# Minibinder variants against Alkaline shock protein 23

The target is Alkaline shock protein 23 from the Terrabacteria group.

Target sequence: MDTKTKTPFGGITISEEAIASAAVEAATSCYGVIGIANQPPKSWLREIFNVDPEPGVVVKKKSGSWHVSLYLNVMYGLKLTEIISAVQDQVKYSLEKTFDIKFKAINIFIVGVEER

Starting binder sequence: GSTRILDLDLNAAADASEDNFFVVLAAREDGEVRYSVRYRRGGETRAIRDLQAEDLSVVRVDGRPMIRVRLAD

The predicted pose of the binder on its target:
């Protein structure tokens, strides 16, 4: 769903796709994040999360507040919870500044650990 | 009580085995972070909720990186 609004950067249409793209950029800028996971296998998403497969990022608006979920591969050898916390902070900060909207939930799912 | 250890190979293919493991580690809502793990064992999806950060670690088992979950009785 697209909403036309004025932002500090001009007349940008705010959409779930724009939010998702910005979330990915923010997350992948964090130390320890290898990248967004490619589409997870259908079976484990449906059975564990009771949802259809999605790209590595899910953006939903619930009751006037935004929720973002990110599926990440992360670097081996770093403290997992510190990577997660840094990503949550960076994503929330970047999205709220960029779109001037409130994000209620930033959910991080680690689906892979890589040796890099 | 006793403490049990669960080691999860996050790089295993999900569709190849009913015993593939998946990790759902962190939800942050209203400033509170909650850790949980969800995985598949024996055809059933199971969840471990209310984990603390110290209950989760990354270890190497037989040369493979894994998420280690400390389970309370």
């Amino acid at each position: 769903m697209d909403t036309k609004t004025k932002t500090p950067f001009g007349g940008i249409t705010i959409s779930e796709e724009a939010i998702a793209s910005a979330a990915v950029e923010a997350a992948t800028s964090c130390y320890g994040v290898i990248g967004i996971a490619n589409q997870p296998p259908k079976s484990w998403l449906r059975e564990i999360f009771n949802v259809d497969p999605e790209p590595g990022v899910v953006v939903k608006k619930k009751s006037g507040s935004w929720h973002v979920s990110l599926y990440l591969n992360v670097m081996y050898g770093l403290k997992l919870t510190e990577i997660i916390s840094a990503v949550q902070d960076q994503v929330k900060y970047s999205l709220e500044k960029t779109f001037d909207i409130k994000f209620k939930a930033i959910n991080i799912f680690i689906v892979g650990v890589e040796e890099r | 009580g006793s403490t049990r250890i669960l080691d999860l190979d996050l790089n295993a293919a999900a569709d190849a085995s009913e015993d593939n493991f998946f990790v759902v580690l962190a939800a942050r809502e209203d400033g509170e972070v909650r850790y949980s793990v969800r995985y598949r064992r024996g055809g059933e999806t199971r969840a471990i909720r209310d984990l603390q950060a110290e209950d989760l670690s990354v270890v190497r088992v037989d040369g493979r990186p894994m998420i280690r979950v400390r389970l309370a009785d």

None of these binders has been made or assayed; all structures and binding effects are computed predictions.

## 1. Val23 to Pro

Introduced into the starting binder, Val23 to Pro has essentially no effect on predicted binding. Val23, in the binder's second strand, only grazes target Phe109 and Ile110, whereas proline rests against target Pro40, Phe109 and Val111. The closer packing brings no net benefit, and the starting binder remains the template.

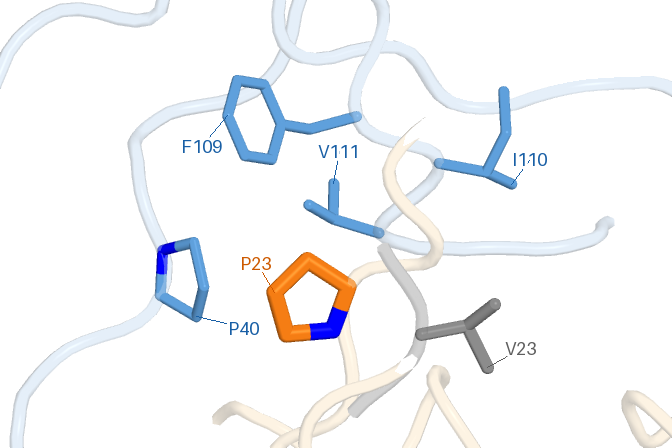
Val23 to Pro near target Pro40, Phe109, Ile110 and Val111, with the old side chain gray, the new one orange and target residues blue. Each close-up shows one of several predicted models, with close polar atoms joined by dashes; the text follows the consensus of the predictions, so the two can differ.

## 2. Tyr35 to Ser and Ile67 to Phe

Predicted binding with Tyr35 to Ser and Ile67 to Phe worsens sharply. The template's Tyr35 lies against target Thr81, and its Ile67 brushes target Leu80 and Val113. The variant cannot be placed reliably on the target; lost packing at position 35 or crowding at 67 could be responsible.

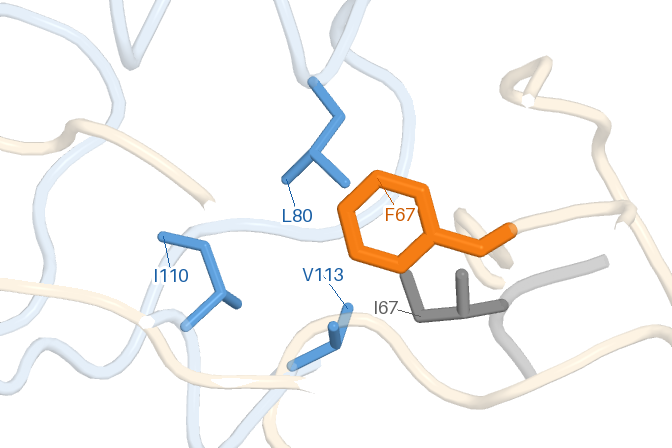
Ile67 to Phe, overlaid on the template's pose, with target Leu80, Ile110 and Val113.

## 3. Val24 to Glu

The Val24 to Glu variant shows reduced binding in the prediction. Val24, in the binder's second strand, makes only marginal contact with target Phe109, and the variant's bound position is uncertain. A carboxylate may be poorly suited to this largely nonpolar stretch of the target.

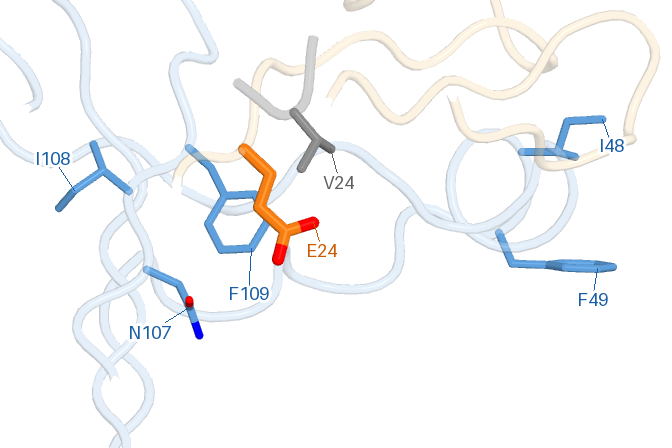
Val24 to Glu with target Ile48, Phe49, Asn107, Ile108 and Phe109.

## 4. Phe22 to Ala

Changing Phe22 to Ala yields a much stronger predicted binder. Neither residue holds a steady target contact from this second-strand position, although binder Pro65 gains packing against target Val113. The benefit is probably indirect, with removal of the ring perhaps letting the strand settle better. This variant becomes the template.

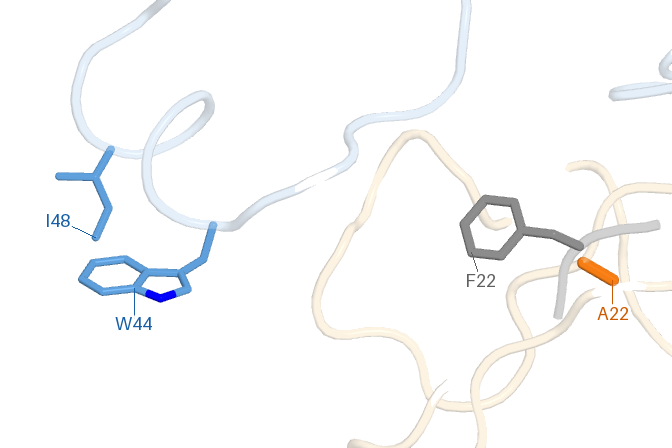
Phe22 to Ala with target Trp44 and Ile48.

## 5. Val23 to Leu and Glu29 to Tyr

Introduced together, Val23 to Leu and Glu29 to Tyr leave predicted binding about the same. Leucine makes only glancing contacts where valine sits against target Phe109 and Val111. Tyrosine retains packing with target Lys104 but cannot form glutamate's salt bridge to it, suggesting that this bridge is dispensable. Neither mutation is kept.

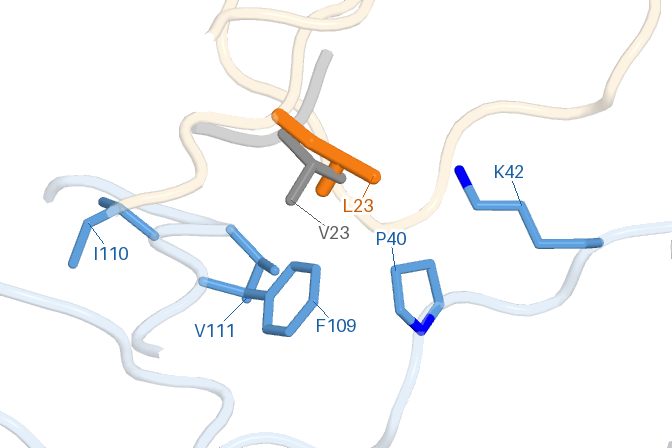
Val23 to Leu with target Pro40, Phe109, Ile110 and Val111.

## 6. Leu25 to Met and Arg60 to Tyr

Modelled binding with Leu25 to Met and Arg60 to Tyr worsens. Methionine meets target Phe109 as leucine does. In the binder's fifth strand, tyrosine stays against target Tyr76 but replaces the salt bridge to target Glu115 with packing and a hydrogen bond. Losing the charge pair is a plausible cause, though neither mutation is assessed alone.

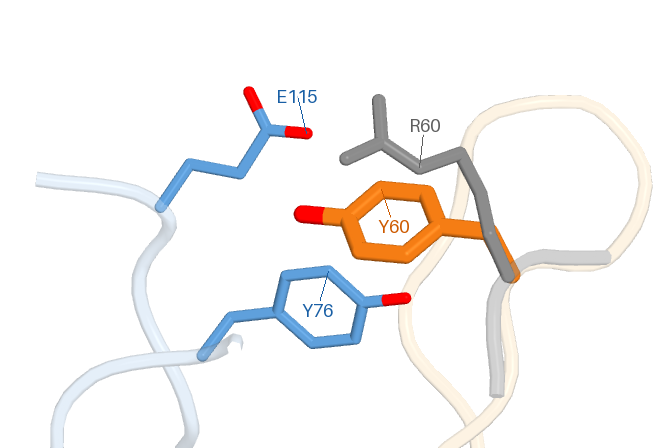
Arg60 to Tyr with target Tyr76 and Glu115.

## 7. Arg28 to Asp

The Arg28 to Asp variant shows weaker predicted binding. Arginine lies along target Gln88, forms a salt bridge with target Asp89 and hydrogen bonds through its backbone to target Ile106 and Asn107. Aspartate keeps only faint contacts, and neighboring binder Glu29 loses its hold on target Lys104. The short, acidic side chain probably both lacks reach and repels target Asp89.

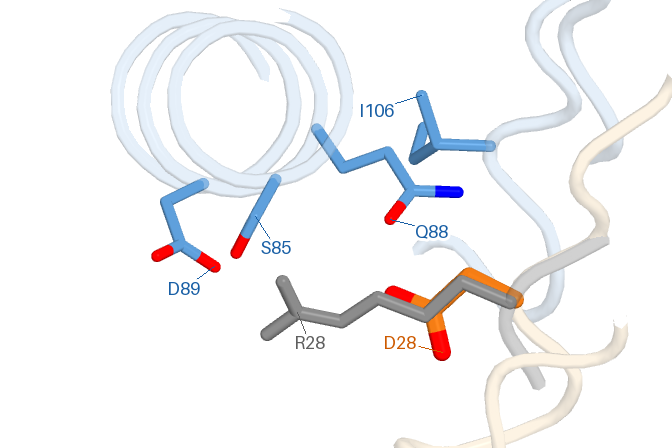
Arg28 to Asp with target Ser85, Gln88, Asp89 and Ile106.

## 8. Val24 to Ile and Ala27 to Tyr

With Val24 to Ile and Ala27 to Tyr, the binder is predicted to end up far weaker. Isoleucine preserves the packing and backbone hydrogen bond with target Ile110 and also reaches target Leu80. Tyrosine leans on target Ala105 and Asn107, where alanine makes little contact. These added contacts do not explain the loss.

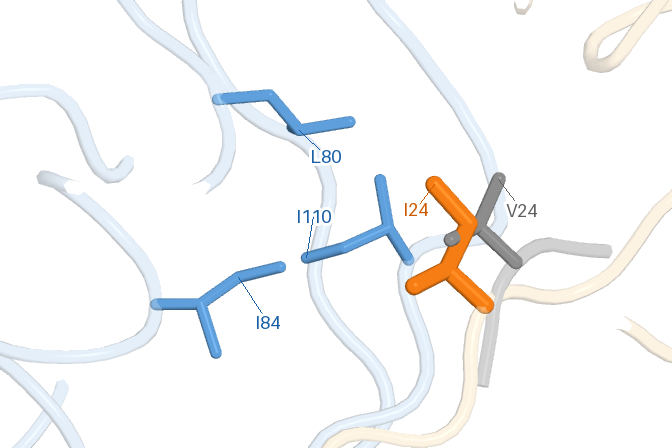
Val24 to Ile with target Leu80, Ile84 and Ile110.

## 9. Phe21 to Lys

Placed in the template, Phe21 to Lys improves predicted binding. Phenylalanine has no stable partner on the target, whereas lysine lies against target Trp44 and hydrogen bonds to the backbone of target Val111. A flexible hydrocarbon chain with a polar tip appears to suit these loop residues. The mutation is carried forward alongside Ala22.

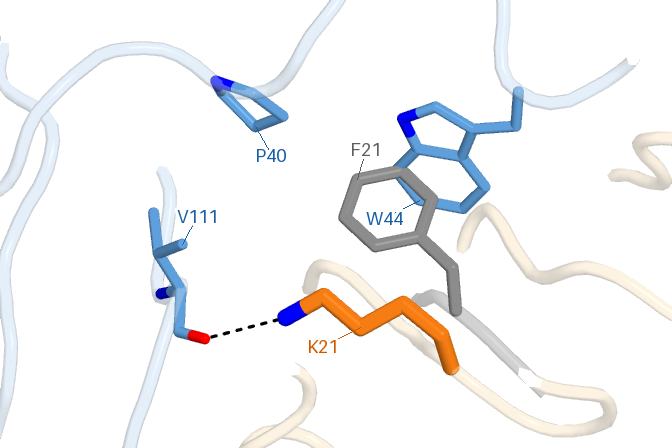
Phe21 to Lys with target Pro40, Trp44 and Val111.

## 10. Val23 to Met and Arg40 to Glu

Computed binding with Val23 to Met and Arg40 to Glu declines. Methionine stays on target Phe109 and exchanges target Trp44 for Pro40, Tyr71 and Val111. Glutamate gives up arginine's packing against target Trp44 and its hydrogen bond to that backbone, while binder Lys21 loses its bond to target Val111. A looser hold on these loops may outweigh methionine's wider reach.

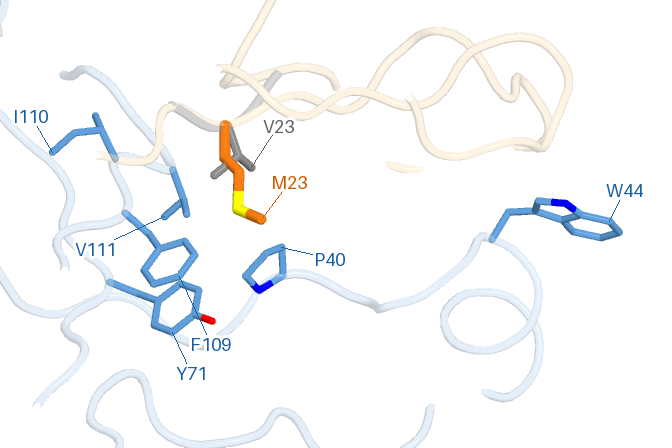
Val23 to Met with target Pro40, Trp44, Tyr71, Phe109 and Val111.

## 11. Lys21 to Arg and Pro65 to Lys

The variant combining Lys21 to Arg and Pro65 to Lys shows reduced predicted binding. Despite keeping the charge, arginine loses the contacts with target Trp44 and Val111. Lysine at 65 retains proline's packing with target Tyr76 and Val113 and adds target Glu115. The cost could come from position 21 or from losing proline's rigidity.

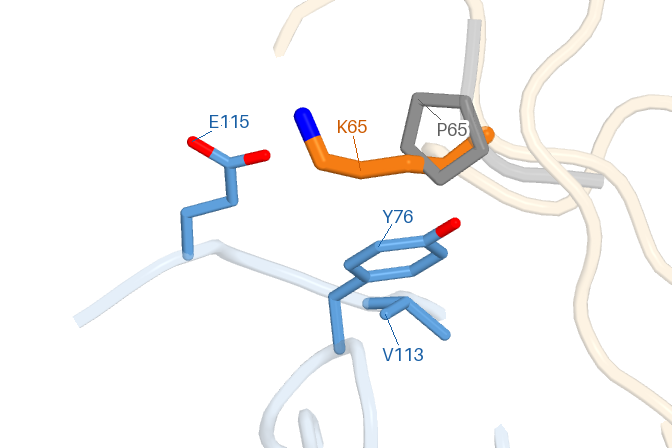
Pro65 to Lys with target Tyr76, Val113 and Glu115.

## 12. Ala22 to Met

Changing Ala22 to Met leaves a much weaker predicted binder. Both residues merely skim target Trp44 and Ile110, but hydrogen bonds disappear between binder Lys21 and target Val111 and between binder Arg28 and target Asn107. Together with the phenylalanine result, this suggests that bulk at position 22 disturbs the seating of the whole strand.

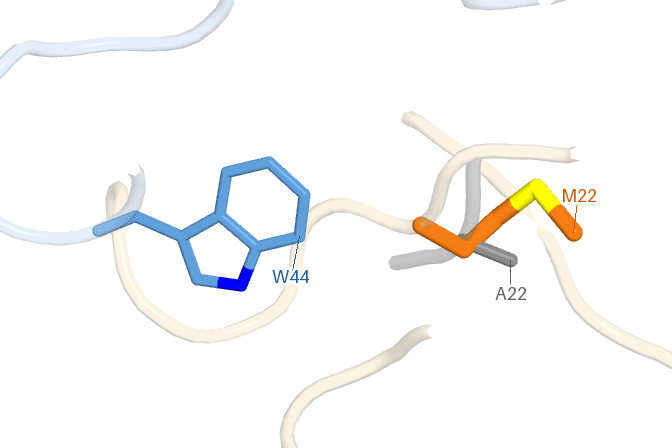
Ala22 to Met with target Trp44.

## 13. Glu44 to Phe

Introduced into the binder's fourth strand, Glu44 to Phe has no appreciable effect on predicted binding. Glutamate only grazes target Leu45, and phenylalanine finds no lasting contact, consistent with a position on the fringe of the interface. The template is unchanged.

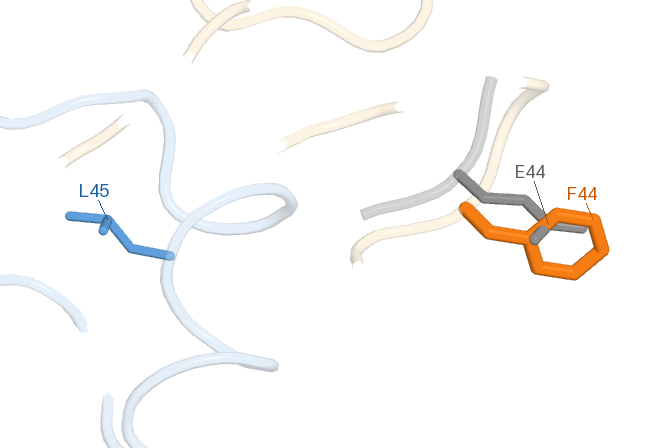
Binder Glu44 to Phe with target Leu45.

## 14. Val33 to Thr and Ile67 to Leu

Predicted binding with Val33 to Thr and Ile67 to Leu improves. Threonine, similar in size to valine but bearing a hydroxyl, turns a slight third-strand contact with target Gln88 into a hydrogen bond. Binder Arg28 also gains a bond to target Ser85 on the same helix, while position 67 still just brushes target Leu80. The polar contacts offer an explanation, but the mutations' contributions cannot be separated. Both enter the template.

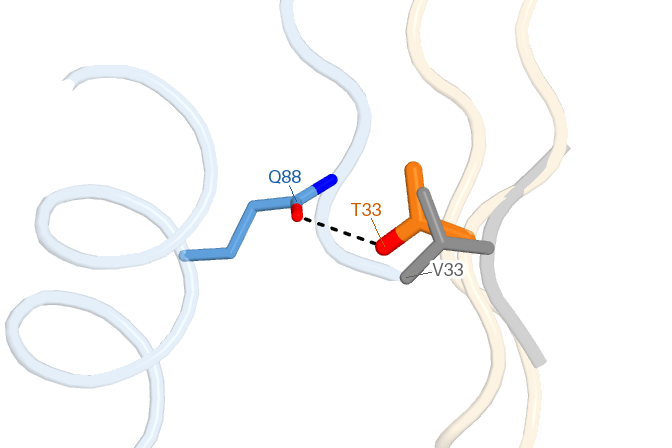
Val33 to Thr with target Gln88.

## 15. Val24 to Glu and Ala27 to Tyr

The variant carrying Val24 to Glu and Ala27 to Tyr shows greatly reduced predicted binding. Glutamate keeps the backbone bond to target Ile110 but shifts its packing to target Leu80, placing a charge against a nonpolar side chain. Tyrosine rests on target Asn107, which alanine scarcely reaches. Each mutation also appears in an earlier unfavorable variant, so both may contribute.

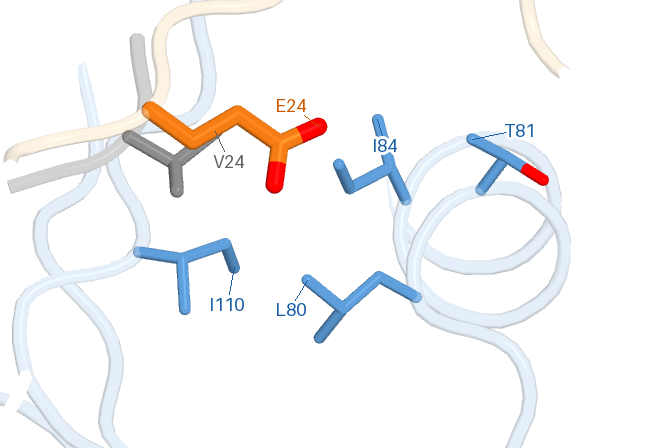
Val24 to Glu with target Leu80, Thr81, Ile84 and Ile110.

## 16. Asn11 to Ile and Ala26 to Trp

With Asn11 to Ile and Ala26 to Trp, the binder is expected to be far weaker. Its loop residue 11 trades a hydrogen bond to the backbone of target Val113 for a backbone pairing with target Val111. Tryptophan extends beyond alanine's packing partner, target Ile84, to target Leu80, Thr81 and Ile110. Binder Lys21, Val24 and Arg28 all lose interactions, suggesting that the large ring, the altered loop or both displace the second strand.

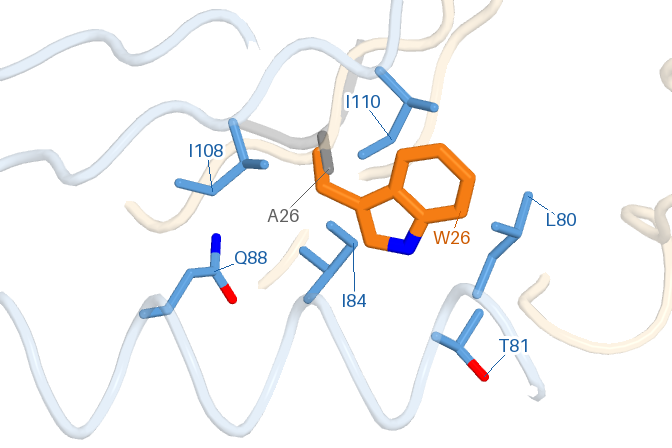
Ala26 to Trp with target Leu80, Thr81, Ile84, Gln88, Ile108 and Ile110.

## 17. Val23 to Asn and Arg28 to Leu

Introduced together, Val23 to Asn and Arg28 to Leu severely impair predicted binding. Polar asparagine retains target Val111 but loses valine's contacts with target Trp44 and Phe109. Leucine preserves the backbone pairing with target Ile106, yet cannot reproduce arginine's polar bonds to target Ser85, Gln88 and Asp89. Either loss could matter, and the second is consistent with the Arg28 to Asp result.

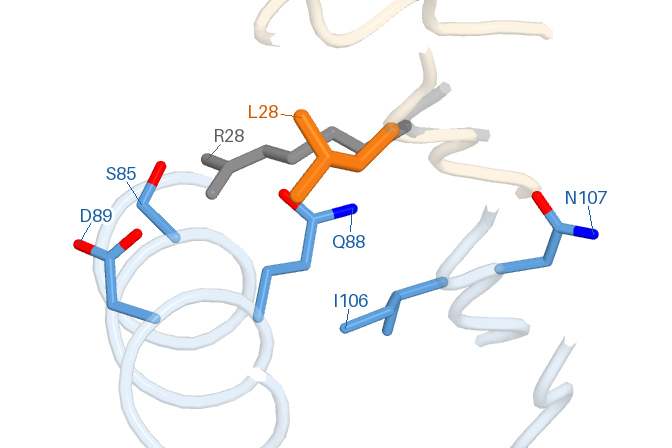
Arg28 to Leu with target Ser85, Gln88, Asp89, Ile106 and Asn107.

## Final design and target preferences

The best design carries Phe21 to Lys, Phe22 to Ala, Val33 to Thr and Ile67 to Leu, and is predicted to bind far better than the starting binder.

Final sequence: GSTRILDLDLNAAADASEDNKAVVLAAREDGETRYSVRYRRGGETRAIRDLQAEDLSVVRVDGRPMLRVRLAD

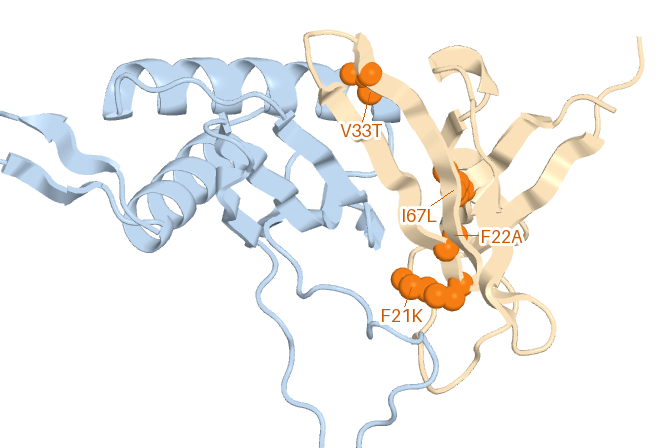
The final complex, with the target pale blue, the binder pale orange and side chains that differ from the start as orange spheres.

The predictions favor a binder strand whose positions 24, 26 and 28 pair through the backbone with target Ile110, Ile108 and Ile106. Along that strand, the clearest preferences are lysine at 21 for target Trp44 and Val111, a small alanine at 22, and arginine at 28 for the polar face of the target helix. Nonpolar valine suits position 24, while 23 accepts valine, proline or leucine.

Paired mutations give more tentative support to binder Thr33 at target Gln88, binder Tyr35 at target Thr81, binder Arg40 at target Trp44 and binder Arg60 at target Glu115. The predictions disfavor bulk at 22, negative charge at 24 or 28, and possibly large aromatic rings at 26 and 27. Overall, they favor side chains that let the pairing strand sit undisturbed over larger ones that simply touch more of the target.